Sequence changes in a minibinder against a Chloroflexota ester cyclase

Target, an ester cyclase from a Chloroflexota bacterium: MSATNKEIARRFYEEVENQGRLDLIDELIAPDFRDVFNSSAFGPAVGREGIRNLVINLRKRPDFHIEIEDLIAEDDKVVMRMPRGVEVLRIVNGRIAERWVIIDRSPHPA

Starting binder: MEEGFSRMERIIAEAVIRQIERDPYHRRFIIRLAKALPRLDFSEEEVERIAAYVEAHAPPRDRKRAEEFARELREAYRELQ

Here is the predicted structure of the unmutated complex.
């Protein structure tokens, strides 16, 4: 279970975000997906369309790359650590349903 | 294993400390983060371990903000009960 959730998360970061495989979004992202917290300039995202648009915008940056330093799955949660921050995912029925983005970037007004 | 504090909890707590350090003037962000974390459906024990770690390990210059975060996190958890 948690090993499967780790692979779902890895595929989202590596295949969708790093490689641009937007065709995988329906497989990996829940239709009712929501960013519960997002401190980055590119969120919050809502739904599959929100994720699609967010990934398109992220990938416009020439230096965009998710470097996974740690990927830890426990129960329905996966935490991903990268140099500039941490993301936490909650996976429901095999798809990413909620996300917390704690990125060390410019603060966003609430 | 040690103190019951998981690697996942530690990674999250350290990210909070870094966010506090990087945004000392935007109290609203820190409070929003504290209110959002209980929605991860952590147990009471997990929430307390994260709060205590942030209080104990934030640099001295961030201590008041770390205490405020920990207080808000504990309160937000109780409000979800």
């Amino acid at each position: 279970m948690s090993a499967t959730n780790k692979e779902i998360a890895r595929r989202f970061y590596e295949e969708v975000e790093n490689q641009g495989r937007l065709d995988l979004i329906d497989e990996l992202i829940a239709p009712d997906f929501r960013d519960v917290f997002n401190s980055s300039a590119f969120g919050p995202a809502v739904g599959r369309e929100g994720i699609r648009n967010l990934v398109i915008n992220l990938r416009k940056r020439p230096d965009f790359h998710i470097e996974i330093e740690d990927l830890i799955a426990e129960d329905d949660k996966v935490v991903m650590r990268m140099p500039r921050g941490v993301e936490v995912l909650r996976i429901v029925n095999g798809r990413i349903a909620e996300r917390w983005v704690i990125i060390d970037r410019s603060p966003h007004p609430a | 294993m040690e103190e019951g504090f998981s690697r996942m909890e530690r990674i999250i707590a350290e990210a909070v400390i870094r966010q506090i350090e990087r945004d000392p003037y935007h109290r609203r962000f820190i409070i929003r983060l504290a209110k959002a974390l209980p929605r991860l459906d952590f147990s009471e024990e997990e929430v307390e371990r994260i709060a205590a770690y942030v209080e104990a390990h934030a640099p001295p210059r961030d201590r008041k903000r770390a205490e405020e975060f920990a207080r808000e996190l504990r309160e937000a958890y109780r409000e979800l009960q």

All structures and outcomes were computed rather than measured, with each change judged from a predicted model of the interface.

(1) The change p.Ala36Leu altered a helix 2 alanine that lay against target Phe37 and made a backbone hydrogen bond to target Trp100. This variant was predicted to lose much of its affinity. Leucine touched target Trp100 and Ile102 but kept neither original interaction, suggesting that it was too bulky for the close fit.

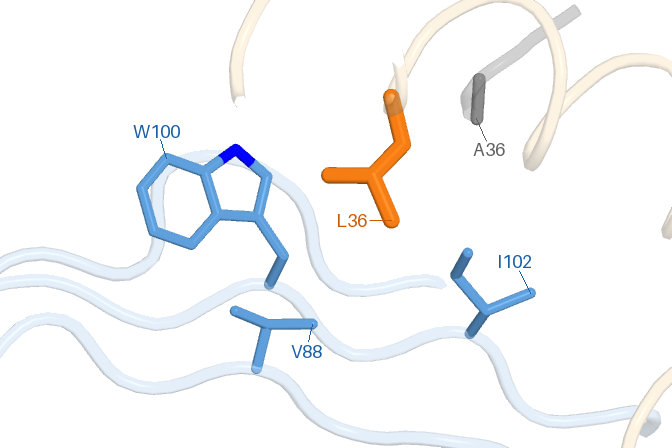
The change p.Ala36Leu near target Val88, Trp100 and Ile102, with the old side chain (overlaid on the new pose) gray, the new one orange and target residues blue. Each close-up shows one of several predicted models, with close polar atoms joined by dashes; the text counts only contacts that most of the models share.

(2) Binder Arg32, in helix 2, rested on target Phe37. In the computational screen, p.Arg32Val was predicted to weaken binding greatly. The model could not place the variant reliably. Valine branches near the backbone and suits helices poorly, which may have contributed.

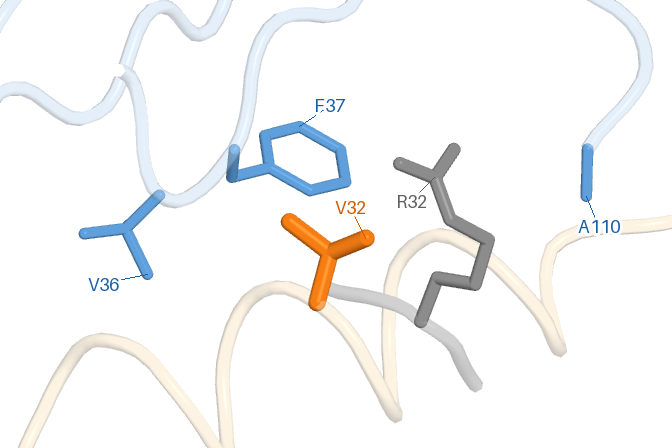
The change p.Arg32Val, overlaid on the parent pose, near target Val36 and Phe37.

(3) The change p.Phe42Gln replaced a binder loop residue that leaned on target Lys77. It left a far weaker predicted binder. No dependable arrangement emerged. The aromatic ring may have covered the lysine's hydrocarbon stem or supported the loop in a way glutamine could not.

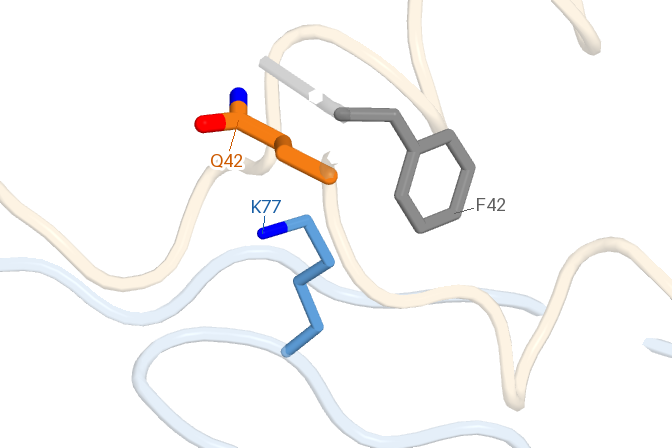
The change p.Phe42Gln, overlaid on the parent pose, near target Lys77.

(4) Binder Ala15, in helix 1, touched target Val86. The p.Ala15Leu variant suffered a large loss of modelled affinity. Its position on the target was uncertain, plausibly because the helix sat too close to admit a larger side chain.

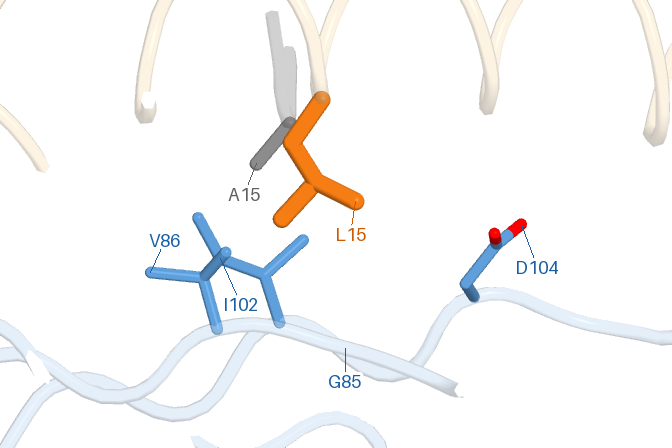
The change p.Ala15Leu near target Gly85, Val86, Ile102 and Asp104.

(5) The changes p.Arg32Leu and p.Arg39Glu removed helix 2 arginines that contacted target Phe37 and Val36, respectively. Together they were predicted to weaken binding sharply. The binder shifted: Leu32 met target Phe37, Ser39 and Ile102, and Glu39 made a backbone hydrogen bond to target Trp100. Binder Arg7 lost its salt bridge to target Asp70, while binder Arg18 approached the like-charged target Arg81. New contacts apparently did not compensate, though neither change could be blamed alone.

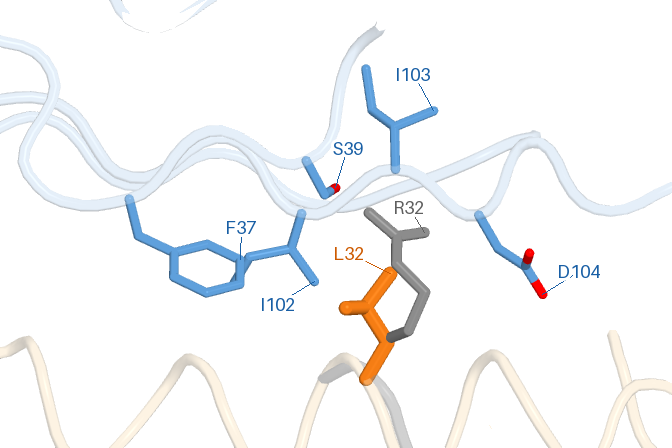
The change p.Arg32Leu, with the parent overlaid on the new pose, near target Phe37, Ser39 and Ile102.

(6) The change p.Arg32Gln again replaced the arginine resting on target Phe37. It made a stronger predicted binder, which became the parent sequence. Glutamine kept that contact, binder Leu33 gained a backbone hydrogen bond to target Trp100, and binder Ala36 reached target Val36. A shorter, polar side chain that suits helices may have let helix 2 settle closer.

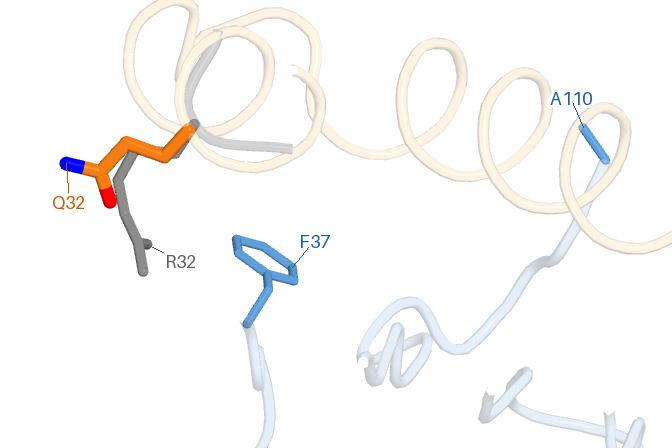
The change p.Arg32Gln near target Phe37 and Ala110.

(7) The changes p.Met8Leu and p.Phe29Glu came together. Binder Met8, in helix 1, had touched target Glu74, Lys77, Val78 and Val79, while binder Phe29, in helix 2, had touched target Phe37 and Ser39. The variant gained predicted affinity and became the parent sequence. Leucine retained all four partners, and glutamate kept Phe37 but not Ser39. The less flexible leucine may have helped, as may a polar residue at 29, but their effects were not separated.

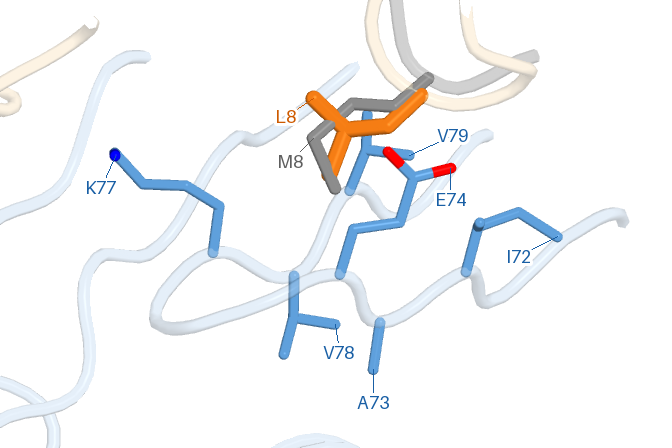
The change p.Met8Leu near target Glu74, Lys77, Val78 and Val79.

(8) Binder Leu40, in helix 2, nestled among target Val36, Val88, Glu98, Arg99 and Trp100, with a backbone hydrogen bond to target Lys77. The change p.Leu40Phe was predicted to weaken binding severely. The ring also reached target Leu89 and Arg90, but the hydrogen bond disappeared, and binder Leu8, Val16 and Glu29 each lost a contact. It probably overfilled the site.

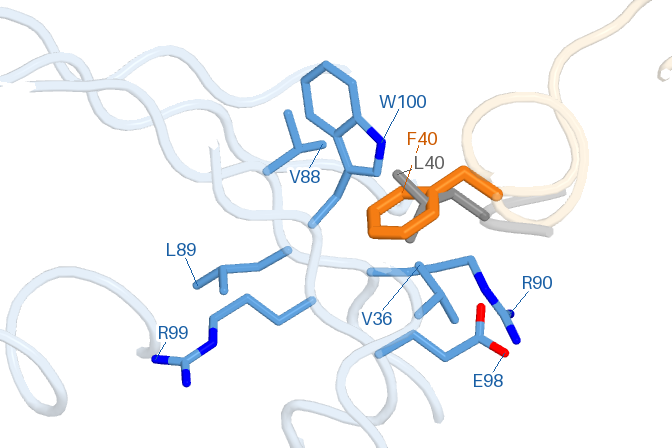
The change p.Leu40Phe near target Val36, Val88, Arg90 and Trp100.

(9) The change p.Val16Leu enlarged a helix 1 residue lying against target Trp100. It left a much weaker binder in the model. Leucine still touched the tryptophan, but binder Leu33 lost its backbone hydrogen bond there, so the extra bulk may have disturbed the seating of helix 2.

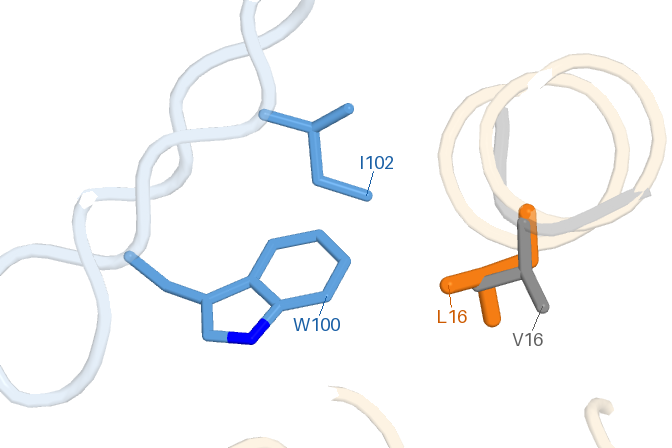
The change p.Val16Leu near target Trp100 and Ile102.

(10) Binder Leu40, packed against target Val88 and Trp100, was next altered by p.Leu40Thr. The variant's predicted affinity fell steeply. No trustworthy pose was found. Threonine, smaller and partly polar, likely filled this largely nonpolar site poorly.

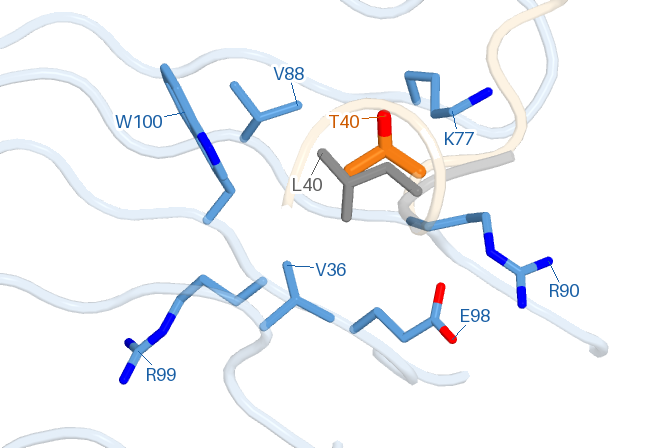
The change p.Leu40Thr, overlaid on the parent pose, near target Val36, Val88 and Trp100.

(11) Binder Leu33, in helix 2, contacted target Phe37, Trp100 and Ile102 and hydrogen-bonded to Trp100 through the backbone. The change p.Leu33Met was predicted to strengthen binding and joined the parent sequence. The contacts were identical and so did not explain the gain. Flexible methionine may simply have conformed better to the two aromatic rings.

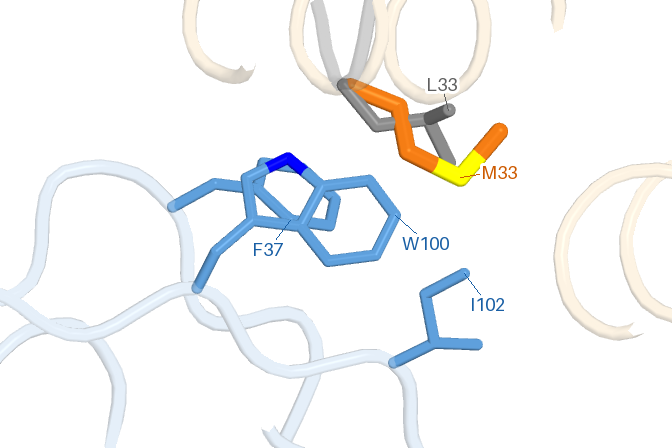
The change p.Leu33Met near target Phe37, Trp100 and Ile102.

(12) The change p.Leu40Gly removed the binder side chain that contacted target Val36, Val88, Glu98 and Trp100. It left a far weaker predicted binder. The model gave no reliable placement. Glycine presumably emptied the site and may also have loosened the helix.

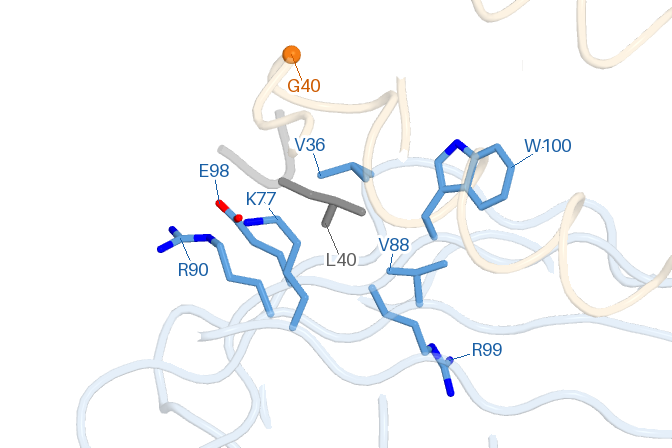
The change p.Leu40Gly, overlaid on the parent pose, near target Val36, Val88 and Trp100.

(13) The changes p.Arg7Lys and p.Gln32Glu were combined. Binder Arg7, in helix 1, had formed a salt bridge with target Asp70 and touched target Ile72, while binder Gln32 had rested on target Phe37. The variant roughly kept its modelled affinity, and the parent sequence stayed. All these contacts survived, probably because lysine preserved the charge at 7 and glutamate the shape at 32.

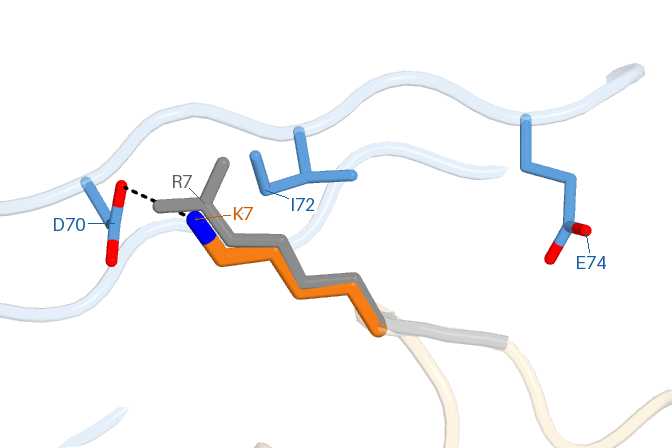
The change p.Arg7Lys near target Asp70, Ile72 and Glu74.

(14) The change p.Leu40Pro again replaced the binder leucine seated against target Val88 and Trp100. It was predicted to weaken binding drastically. Proline touched only target Val36, and the hydrogen bond to target Lys77 was gone. Binder Ile12 gained target Val79, but binder Leu8 lost target Val78. Proline likely underfilled the site and distorted the backbone.

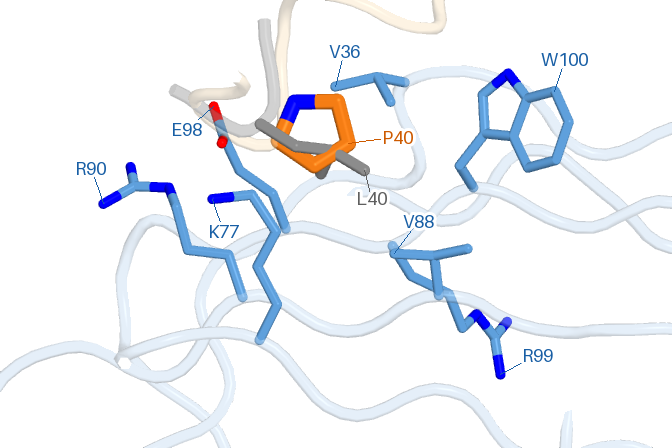
The change p.Leu40Pro near target Val36, Lys77, Val88 and Trp100.

(15) Binder Glu29 lay against target Phe37 and, in this parent sequence, formed a salt bridge with target Arg105. The change p.Glu29Arg left an about equally good predicted binder and was not kept. Arginine still touched Phe37 but put a positive charge near Arg105. Tolerance of this reversal suggested that the salt bridge contributed little.

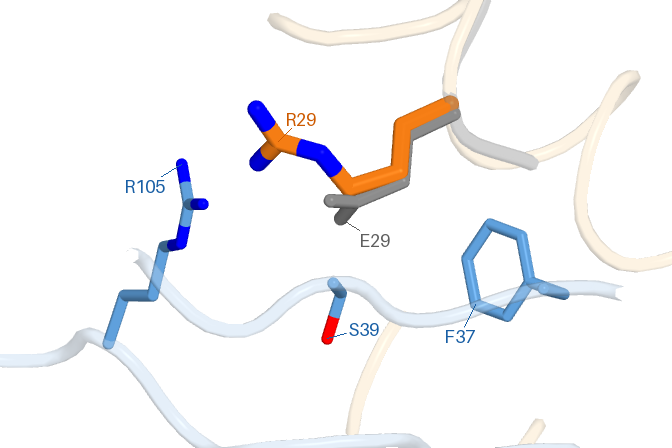
The change p.Glu29Arg near target Phe37, Ser39 and Arg105.

(16) The change p.Arg7Lys was then made alone, at the binder arginine contacting target Asp70 and Ile72. The variant's predicted affinity held about level, and the parent sequence was retained. Lysine reproduced both the salt bridge and the packing, so either long, positive side chain seemed adequate.

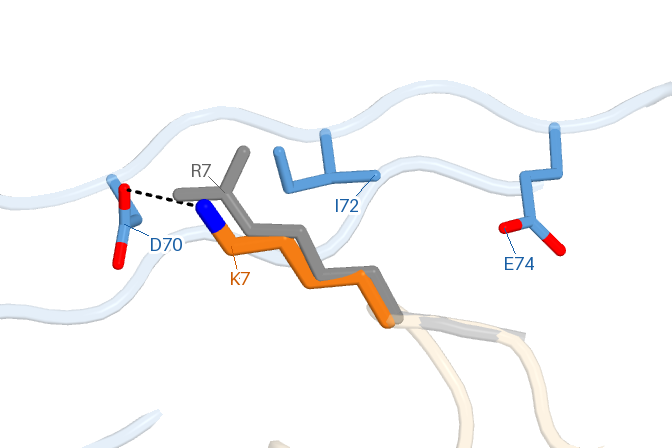
The single change p.Arg7Lys near target Asp70, Ile72 and Glu74.

(17) Binder Asp41, in a loop, sat near the like-charged target Asp76, touched target Arg90 and made a backbone hydrogen bond to target Lys77. The change p.Asp41His was predicted to leave binding essentially unchanged and was not adopted. Histidine removed the charge conflict and added a hydrogen bond to Arg90. The preserved backbone bond may have mattered more than either side chain.

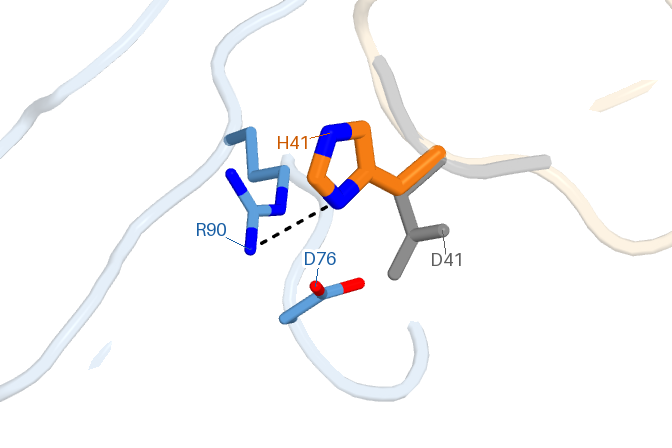
The change p.Asp41His near target Asp76 and Arg90.

(18) The change p.Leu40Glu put a charge in place of the binder leucine that met target Val36, Val88, Glu98 and Trp100. It left a much weaker predicted binder. Glutamate made no consistent contact with the target, and binder Arg39 lost target Val36. Burying a carboxylate among nonpolar groups, beside target Glu98, was probably too costly.

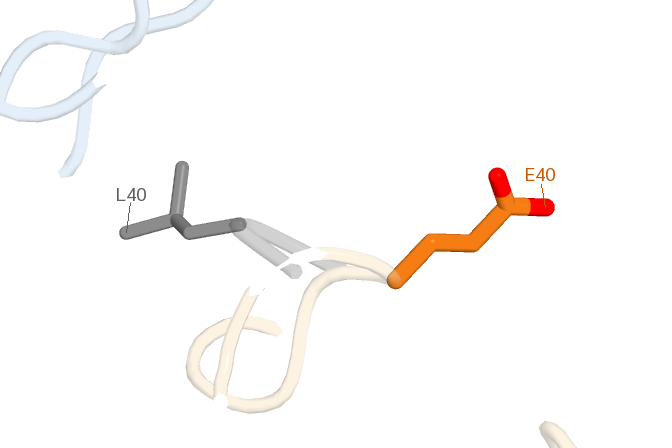
The change p.Leu40Glu, with the parent overlaid on the new pose and no target residue near enough to draw.

The best design was variant 11, carrying p.Met8Leu, p.Phe29Glu, p.Arg32Gln and p.Leu33Met. It was predicted to bind far better than the starting binder, with a confidently modelled interface.

Final binder: MEEGFSRLERIIAEAVIRQIERDPYHRREIIQMAKALPRLDFSEEEVERIAAYVEAHAPPRDRKRAEEFARELREAYRELQ

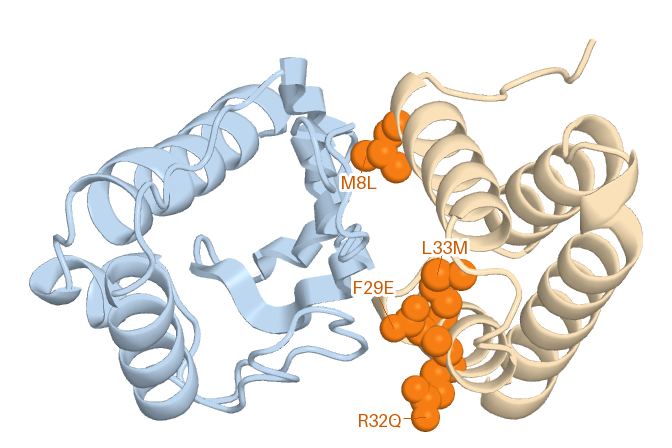
The final complex, with the target pale blue, the binder pale orange and the side chains that differ from the start as orange spheres.

The predictions favored a closely fitted nonpolar interface across target Phe37, Val79, Val86, Val88, Trp100 and Ile102. On the binder, they favored leucine at 40, methionine at 33, valine at 16, phenylalanine at 42 and small alanines at 15 and 36, along with backbone hydrogen bonds to target Lys77 and Trp100. Leu8, Ile11 and Ile12 also lay against the target's strands, although their individual contributions were not tested.

Elsewhere on the binder, the predictions favored glutamine at 32, with glutamate apparently tolerated, and accepted arginine or lysine at 7, either charge at 29, and aspartate or histidine at 41. They argued against leucine at 15, 16 or 36, valine at 32, glutamine at 42, and every replacement tried at 40, whether larger, smaller or charged.